Target, a DUF1811 family protein from Alicyclobacillaceae: MALYSEMTLDELKEEMKSLQELGRKALEDKRWNEYEIHMTKWYLAKSYEILPSHSIEVGRRYAIAEEEQEYFTVTGLEGIMAWGFRESTGETDSLPIARLEEAPN

Starting nanobody: QVQLQESGGGLVQAGGSLRLSCAASGRTFNIVVMGWFRQAPGKEREFVATITTSNGNTYYTDSVKGRFTISRDNAKNTVYLQMNSLKPDDTAVYYCAAYVSVRPGGGGTRGEPYWGQGTQVTVSS

Predicted complex (target, then binder):
């Protein structure tokens, strides 16, 4: 299997479609570890898909997909990864850019 | 490589005001965000407010919105926290934090932010 960084847009879309189906089945069967693996891969693939056109800004606060009541302020970008800190604790972390969503203001 | 010095803490009556200062020194050129966290005895450290150095955007935890104001002076090395309408629940050690950028090509830091030593704020009822 090719690295996500080397895939075309069409290849990434097919991979994401496959991962969503695998994740859906894992969730239905309550295979939580498999679900997590598939969705982690999905966010990585999605991050490569959006990388050329993303609008993530250093210094800006974002919501995090799949996490309620948490914000992430970006302090740097490196490839598909955003570095920053979780607002609730101040702890630094890195997240794929596809995990970052516009925050309500 | 960054040193942070807080000042301005103290004892104040409920409803009163305090102004905290945090002066940054050392290699300050790559600081992206400065801010304040606080820790009450027996509790985890919690977010209070941040300011982004490039554009001045500010973010606050809900419990302090409308009462606290974070600002940065023109010299860019000092941030302030103006705390009005103080409540006993605001009693905590207040820590200044500075977050630095990750440089393109992997030259930045991925570790903990820089922290000050903390300044005690005590609000009596």
């Amino acid at each position: 299997m090719a690295l996500y960084s080397e895939m075309t847009l069409d290849e990434l879309k097919e991979e994401m479609k496959s991962l969503q189906e695998l994740g859906r089945k894992a969730l239905e069967d309550k295979r939580w570890n498999e679900y997590e693996i598939h969705m982690t891969k999905w966010y990585l693939a999605k991050s490569y898909e959006i990388l050329p056109s993303h609008s993530i800004e250093v210094g800006r606060r974002y919501a995090i997909a799949e996490e309620e009541q948490e914000y992430f302020t970006v302090t740097g970008l490196e490839g598909i990864m955003a570095w920053g800190f979780r607002e609730s604790t101040g702890e630094t972390d890195s997240l794929p850019i596809a995990r970052l969503e516009e925050a309500p203001n | 490589q960054v040193q942070l010095q807080e000042s301005g803490g103290g004892l104040v009556q409920a409803g009163g005001s305090l102004r905290l200062s945090c002066a940054a020194s050392g290699r300050t050129f790559n600081i992206v965000v400065m801010g304040w966290f606080r820790q009450a005895p027996g509790k985890e450290r919690e977010f209070v407010a941040t300011i982004t150095t490039s554009n001045g955007n500010t973010y606050y935890t809900d419990s302090v919105k409308g009462r606290f104001t974070i600002s940065r002076d023109n010299a860019k090395n000092t941030v302030y926290l103006q705390m009005n309408s103080l409540k006993p629940d605001d009693t905590a050690v207040y820590y200044c934090a500075a977050y630095v950028s990750v440089r393109p090509g992997g030259g930045g830091t991925r570790g903990e932010p820089y922290w000050g030593q903390g300044t005690q704020v005590t609000v009596s009822s």

The site spans several target strands and their adjoining loops. It offers aromatic surfaces at W83 and F85, charges at R61, E78 and E87, and accessible backbone at G59 and G90. The nanobody meets it with all three CDR loops and part of its framework. Every structure and outcome here comes from computer modelling of the pair, not from measurement.

## Variant 1: Y99F

Q: What happens when Y99F removes a hydroxyl from the binder's CDR3?

A: The variant ranks lower than the starting design. Y99 rests against target T75, F85, G90 and T92 and hydrogen-bonds to the G90 backbone. Phenylalanine keeps the ring yet yields no reliable pose, suggesting that the hydrogen bond matters.

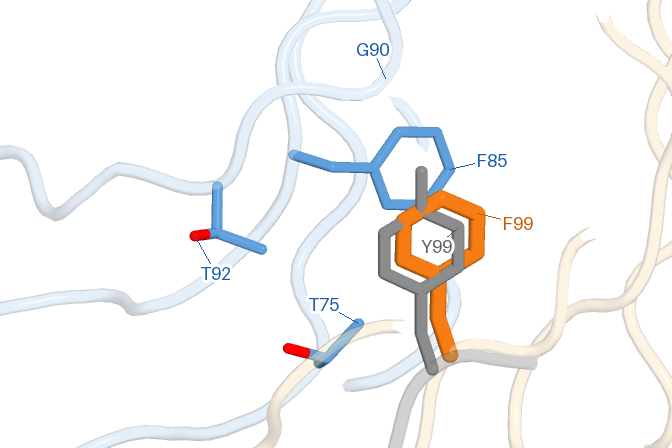
Y99F beside target T75, F85, G90 and T92, with the old side chain gray, the new one orange and target residues blue. The close-ups each come from a single predicted structure, whose polar contacts are dashed; the discussion ignores those that don't recur across predictions.

## Variant 2: Y99I+G105R

Q: How does Y99I+G105R fare, with both mutations in CDR3?

A: Predicted affinity decreases, and the pose is uncertain. Isoleucine lacks the ring and hydroxyl that meet target F85 and G90, while arginine replaces a glycine with no stable contact. Either could be responsible.

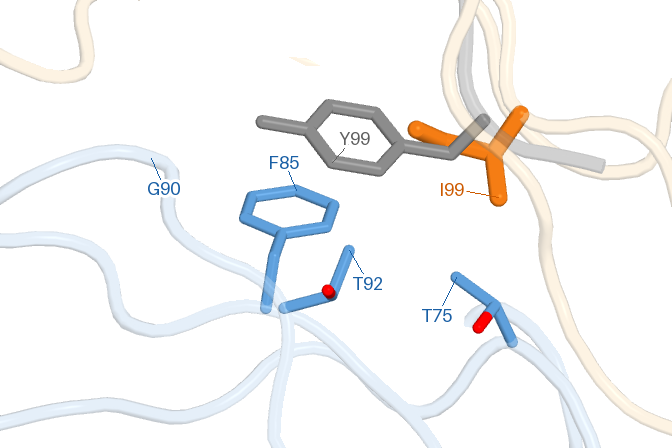
Y99I with target T75, F85, G90 and T92.

## Variant 3: P104G

Q: What does loosening CDR3 with P104G do?

A: It is expected to hurt. P104 makes no lasting target contact, so contacts don't explain why the model can no longer place the binder. An already glycine-rich loop may become too flexible.

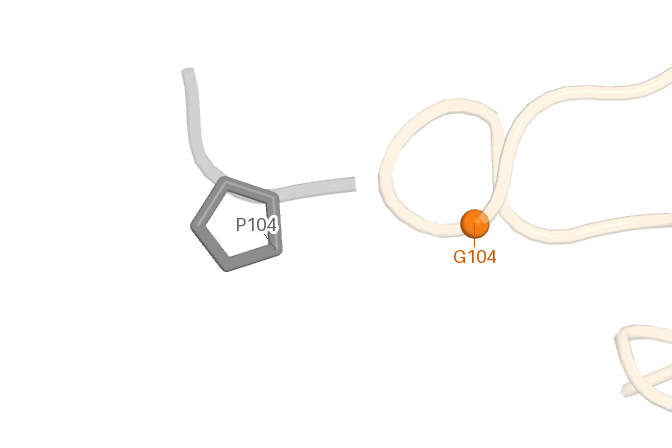
P104G overlaid on the earlier pose, with no target residue close enough to draw.

## Variant 4: V100A+P104G

Q: What about trimming a CDR3 valine as well, in V100A+P104G?

A: This ranks lower, with no dependable pose. V100 only grazes target T75, and since P104G is unfavorable alone, alanine's own effect is unclear.

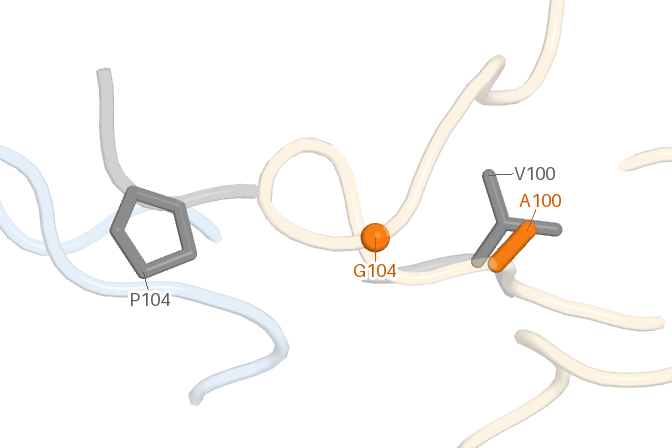
V100A+P104G on the earlier pose, with no target residue in range.

## Variant 5: V32P

Q: How does V32P affect CDR1?

A: The modelled interface deteriorates, leaving no convincing pose. V32 sits against target V58, and proline may disturb that hydrophobic contact or bend the loop.

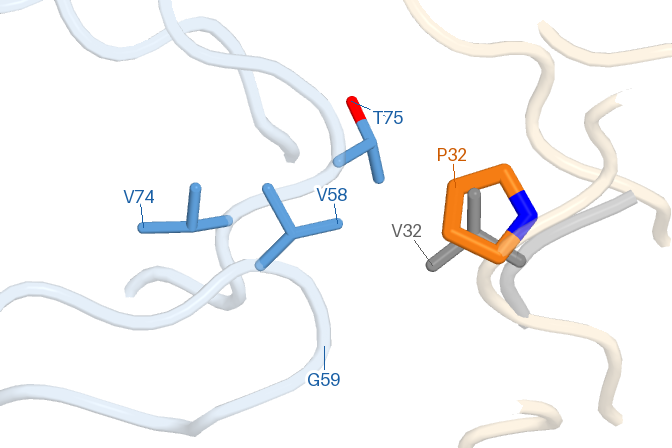
V32P with target V58, G59, V74 and T75.

## Variant 6: Y59T

Q: What follows from Y59T in CDR2?

A: The design is less likely to bind, by the model, and its placement is unclear. Y59 lies against target R61. Aromatic rings pair well with arginine, and threonine is probably too short to substitute.

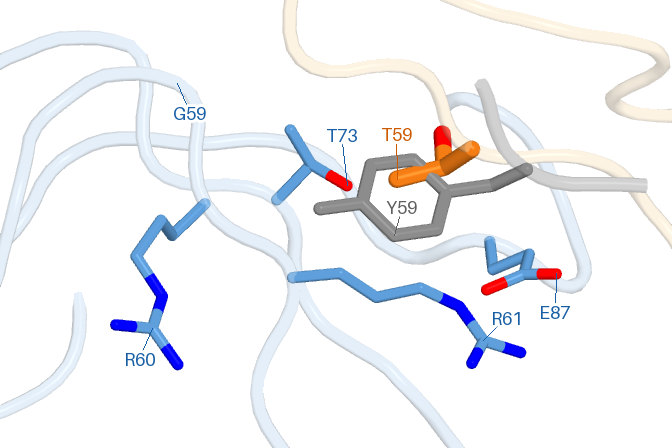
Y59T with target G59, R60, R61, T73 and E87.

## Variant 7: Y99L

Q: How does the aliphatic side chain of Y99L compare?

A: It ranks lower and gives no trustworthy pose. Leucine cannot reproduce tyrosine's hydrogen bond to target G90 or its aromatic contact with F85. Hydrophobicity alone seems insufficient.

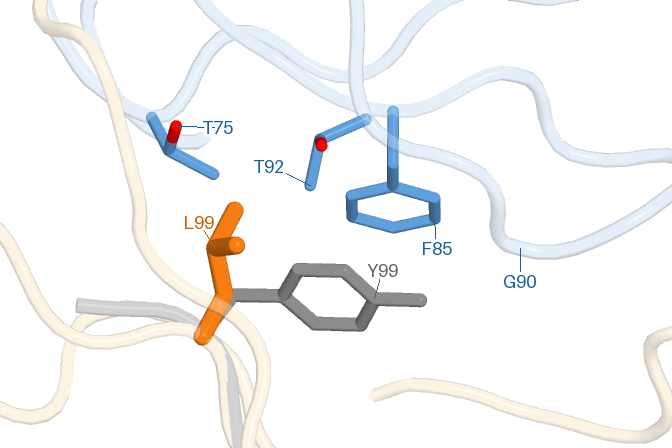
Y99L on the earlier pose, with target T75, F85, G90 and T92.

## Variant 8: V102K

Q: What if V102K adds a charge to CDR3?

A: Predicted affinity falls. V102 leans on target W83, and with lysine the binder finds no settled position. A long, charged chain may suit this spot poorly, despite target E78 nearby.

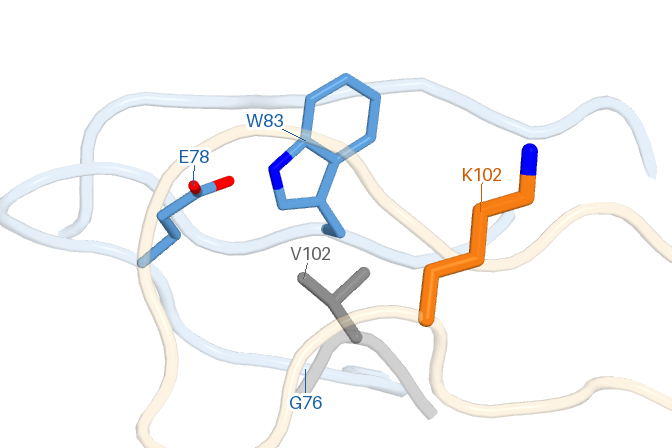
V102K on the earlier pose, with target G76, E78 and W83.

## Variant 9: Y99K+G111P

Q: What comes of changing both sides of CDR3 with Y99K+G111P?

A: The pair is expected to hurt, and no clear pose emerges. Lysine removes the ring against target F85, while proline constrains a backbone that hydrogen-bonds to target T92. Their effects can't be separated here.

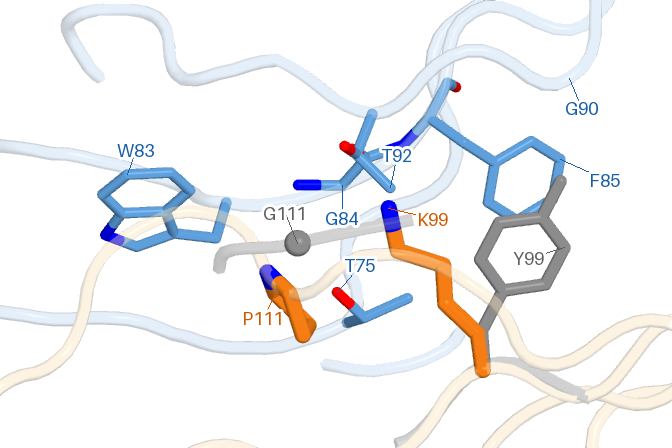
Y99K+G111P on the earlier pose, with target residues including W83, F85, G90 and T92.

## Variant 10: P104G+G105P

Q: What if P104G+G105P moves the proline one step along CDR3?

A: The variant ranks higher and replaces the starting design as the current lead. Both positions, previously without stable contacts, now brush target E78, and the binder's G106 backbone hydrogen-bonds to it. Binder V32 gains target T75 and F37 gains F85, though Y99 leaves T92 and V102 leaves W83. P104G alone ranks lower, so adding P105 makes the difference, perhaps by turning the loop toward E78.

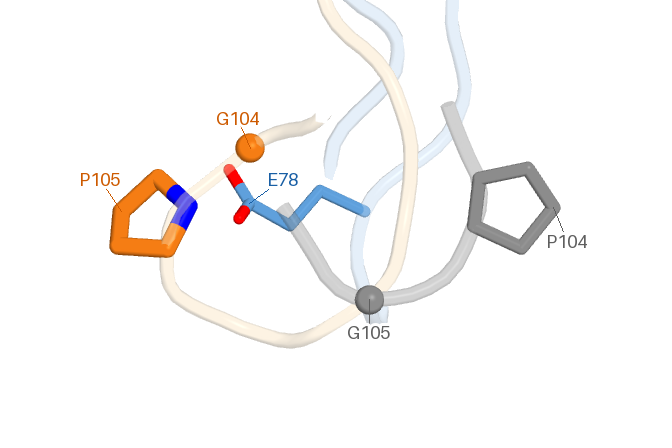
P104G+G105P near target E78, with the old binder laid onto the new pose.

## Variant 11: G104S

Q: How does the rearranged loop respond to G104S?

A: Predicted affinity drops sharply, and the pose becomes unreliable. G104's faint contact with target E78 hardly explains this. The turn before P105 may need backbone angles that favor glycine.

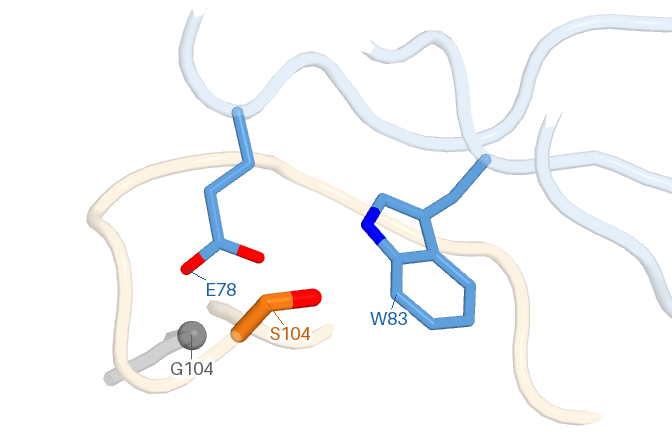
G104S on the earlier pose, with target E78 and W83.

## Variant 12: V33A+S101T

Q: What does V33A+S101T do across CDR1 and CDR3?

A: It ranks far lower, without a credible pose. Alanine shortens a side chain resting on target F85, and threonine adds bulk where S101 skims target T75. Lost packing, crowding or both could be the cause.

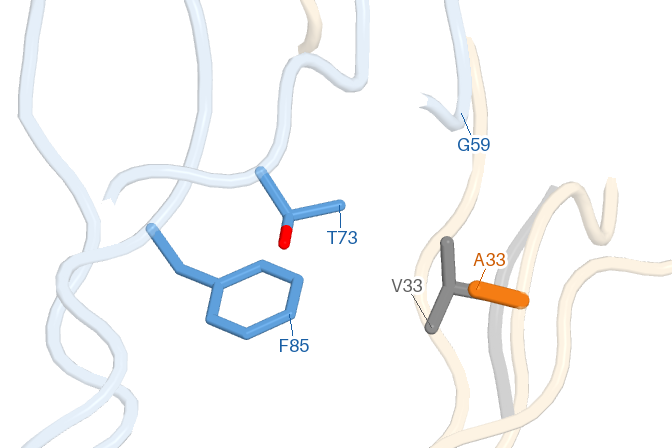
V33A on the earlier pose, with target G59, T73 and F85.

## Variant 13: P105V

Q: What happens when P105V trades proline for valine?

A: Binding becomes much less likely, by the model, which cannot place the binder firmly. P105 only brushes target E78, so its value probably lies in a backbone constraint that valine lacks.

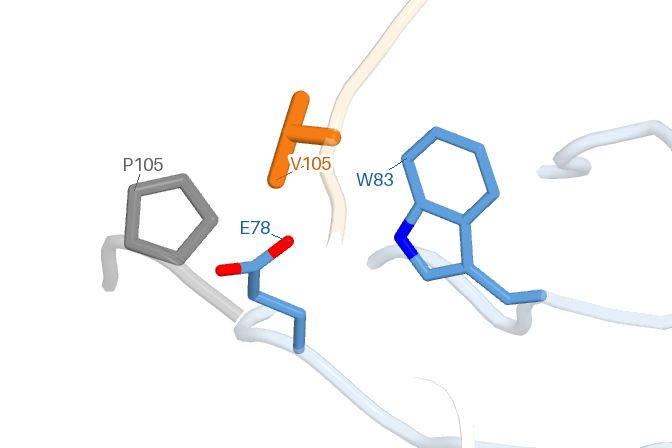
P105V on the earlier pose, with target E78 and W83.

## Variant 14: R103P

Q: How does R103P, another CDR3 proline, fare?

A: The modelled interface improves, making this the current lead. Neither residue holds a target contact, but binder T50 now rests on target F85 and Y99 on T92, as in the starting design. Proline may act indirectly by stiffening the loop.

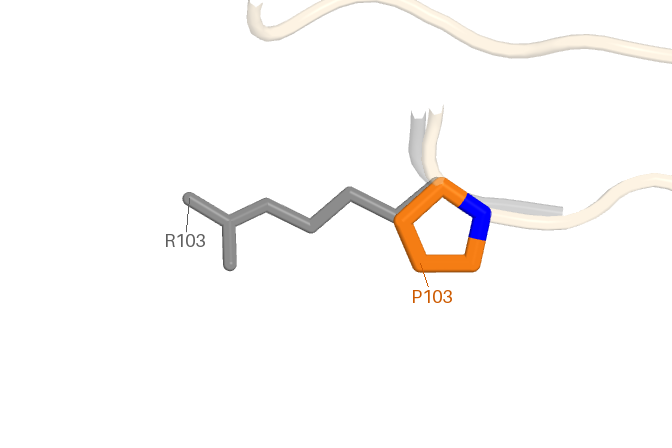
R103P, with no target residue near enough to show.

## Variant 15: P113G

Q: What does P113G do near the base of CDR3?

A: Predicted affinity increases, and this becomes the current lead. P113 presses on target T92, which glycine hardly reaches. Binder S101 gains a hydrogen bond to the target's T75 backbone, and R110 settles against E78. In exchange, binder Y99 loses its packing and G111 its hydrogen bond with T75, and T52 loses its bond to target G59. Extra freedom may let the loop reseat.

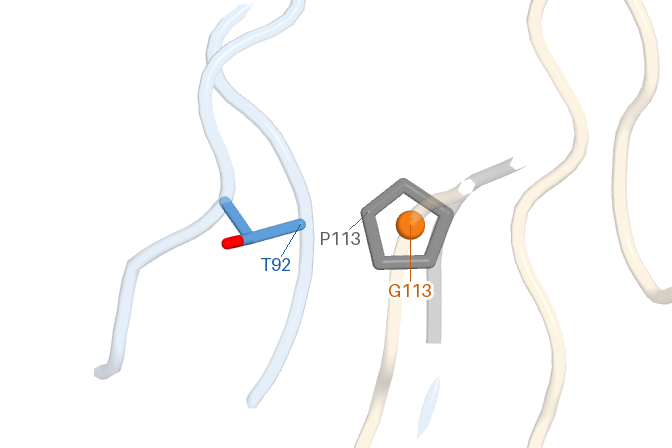
P113G beside target T92.

## Variant 16: T50D

Q: What if T50D puts an acid in CDR2?

A: It is expected to hurt badly, and no firm pose remains. T50 sits on target F85, where burying a negative charge against the ring is probably costly.

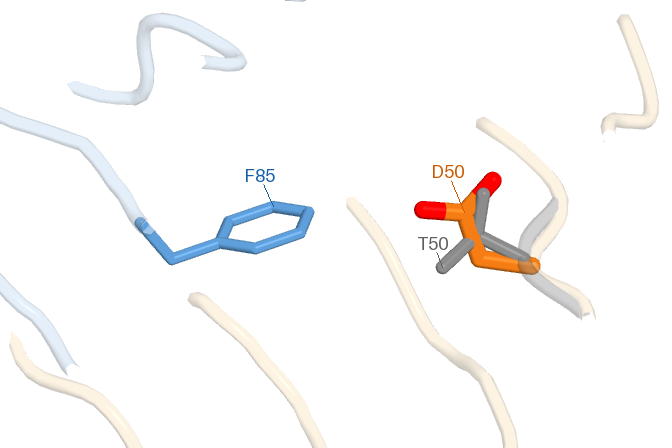
T50D on the earlier pose, beside target F85.

## Variant 17: G111P

Q: How does G111P behave as a single mutation?

A: It ranks far below the current lead. Glycine lightly touches target T75, G76 and W83, whereas proline packs against W83 and T92. Binder T52 regains its bond to target G59, but framework F47 loses its packing and backbone hydrogen bond with S88, and R110 stops packing against E78. The added bulk may shift the whole binder.

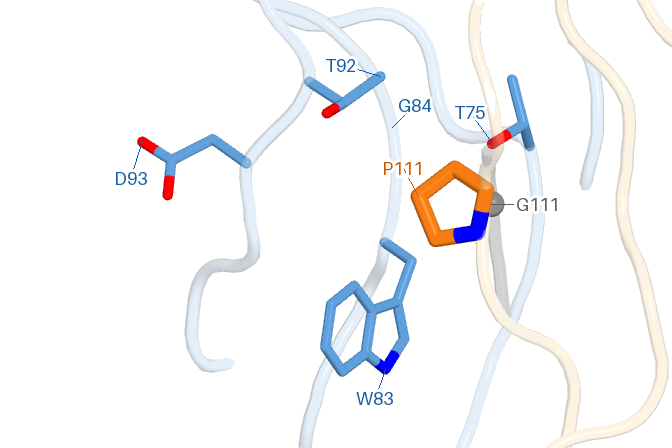
G111P with target T75, W83, G84, T92 and D93.

## Variant 18: R110K

Q: What does R110K change, given that CDR3 keeps its charge?

A: Predicted affinity decreases. R110 lies against target W83 and E78 and forms a salt bridge with E78, while lysine keeps only W83. Binder T52 recovers its bond to target G59, but V32 leaves T75, and framework R45 and F47 lose hydrogen bonds to T89 and S88. Arginine's broad, flat tip seems better at meeting ring and acid together.

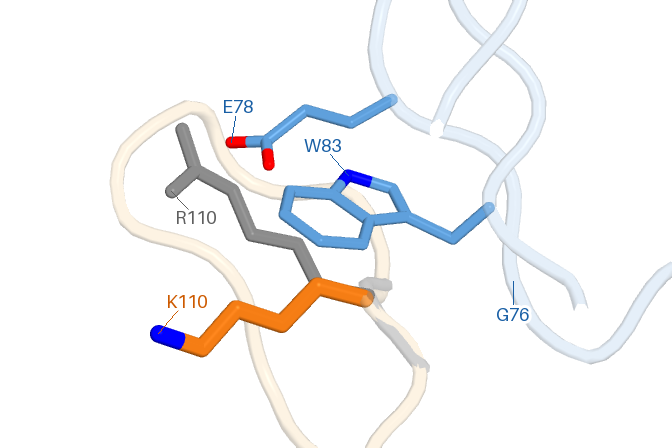
R110K with target G76, E78 and W83.

## Variant 19: G108P

Q: What happens when G108P stiffens CDR3's glycine run?

A: The modelled interface deteriorates greatly. G108 grazes target L77 and E78, and proline only L77. Binder G106 loses its hydrogen bond to E78 and R110 its packing there, suggesting that proline distorts the loop.

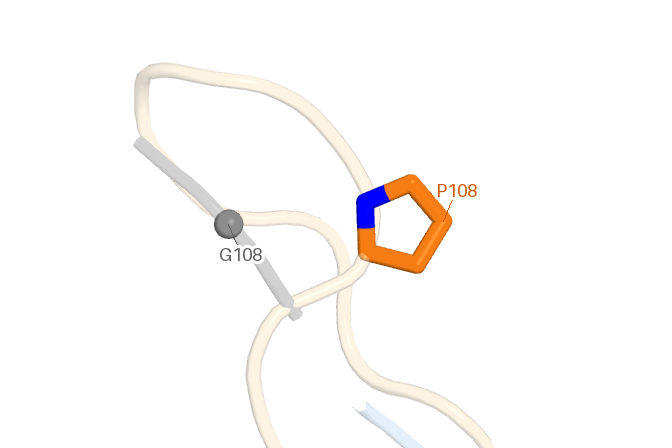
G108P with the old binder laid onto the new pose and no target residue in range.

## What this target wants

The best design carries R103P+P104G+G105P+P113G. It ranks far higher than the start, and its interface is predicted with confidence.

Final sequence: QVQLQESGGGLVQAGGSLRLSCAASGRTFNIVVMGWFRQAPGKEREFVATITTSNGNTYYTDSVKGRFTISRDNAKNTVYLQMNSLKPDDTAVYYCAAYVSVPGPGGGTRGEGYWGQGTQVTVSS

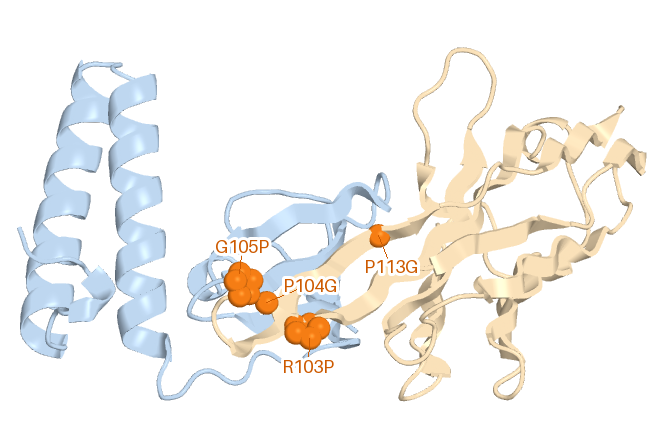
The final complex, with the target pale blue, the binder pale orange and side chains that differ from the start as orange spheres.

The predictions favor uncharged packing around target F85, supplied by binder V33, T50 and Y99. Tyrosine, which also hydrogen-bonds to the target's G90 backbone, outranks every replacement tried at 99. They also favor arginine at binder position 110 for target E78 and W83, tyrosine at 59 for R61, and valine at 32 for V58 and T75. Framework F37, R45, F47 and W115 meet the target's E87 to G90 loop, though no variant tests them.

The predicted gains appear to come from shaping CDR3: prolines at 103 and 105, with glycines at 104, 108, 111 and 113. In that arrangement, binder S101, G106 and T109 hydrogen-bond to target T75, E78 and L77, respectively. The model disfavors an acid at binder position 50, lysine at 102 or 110, serine at 104, valine at 105, and proline at 32, 108 or 111.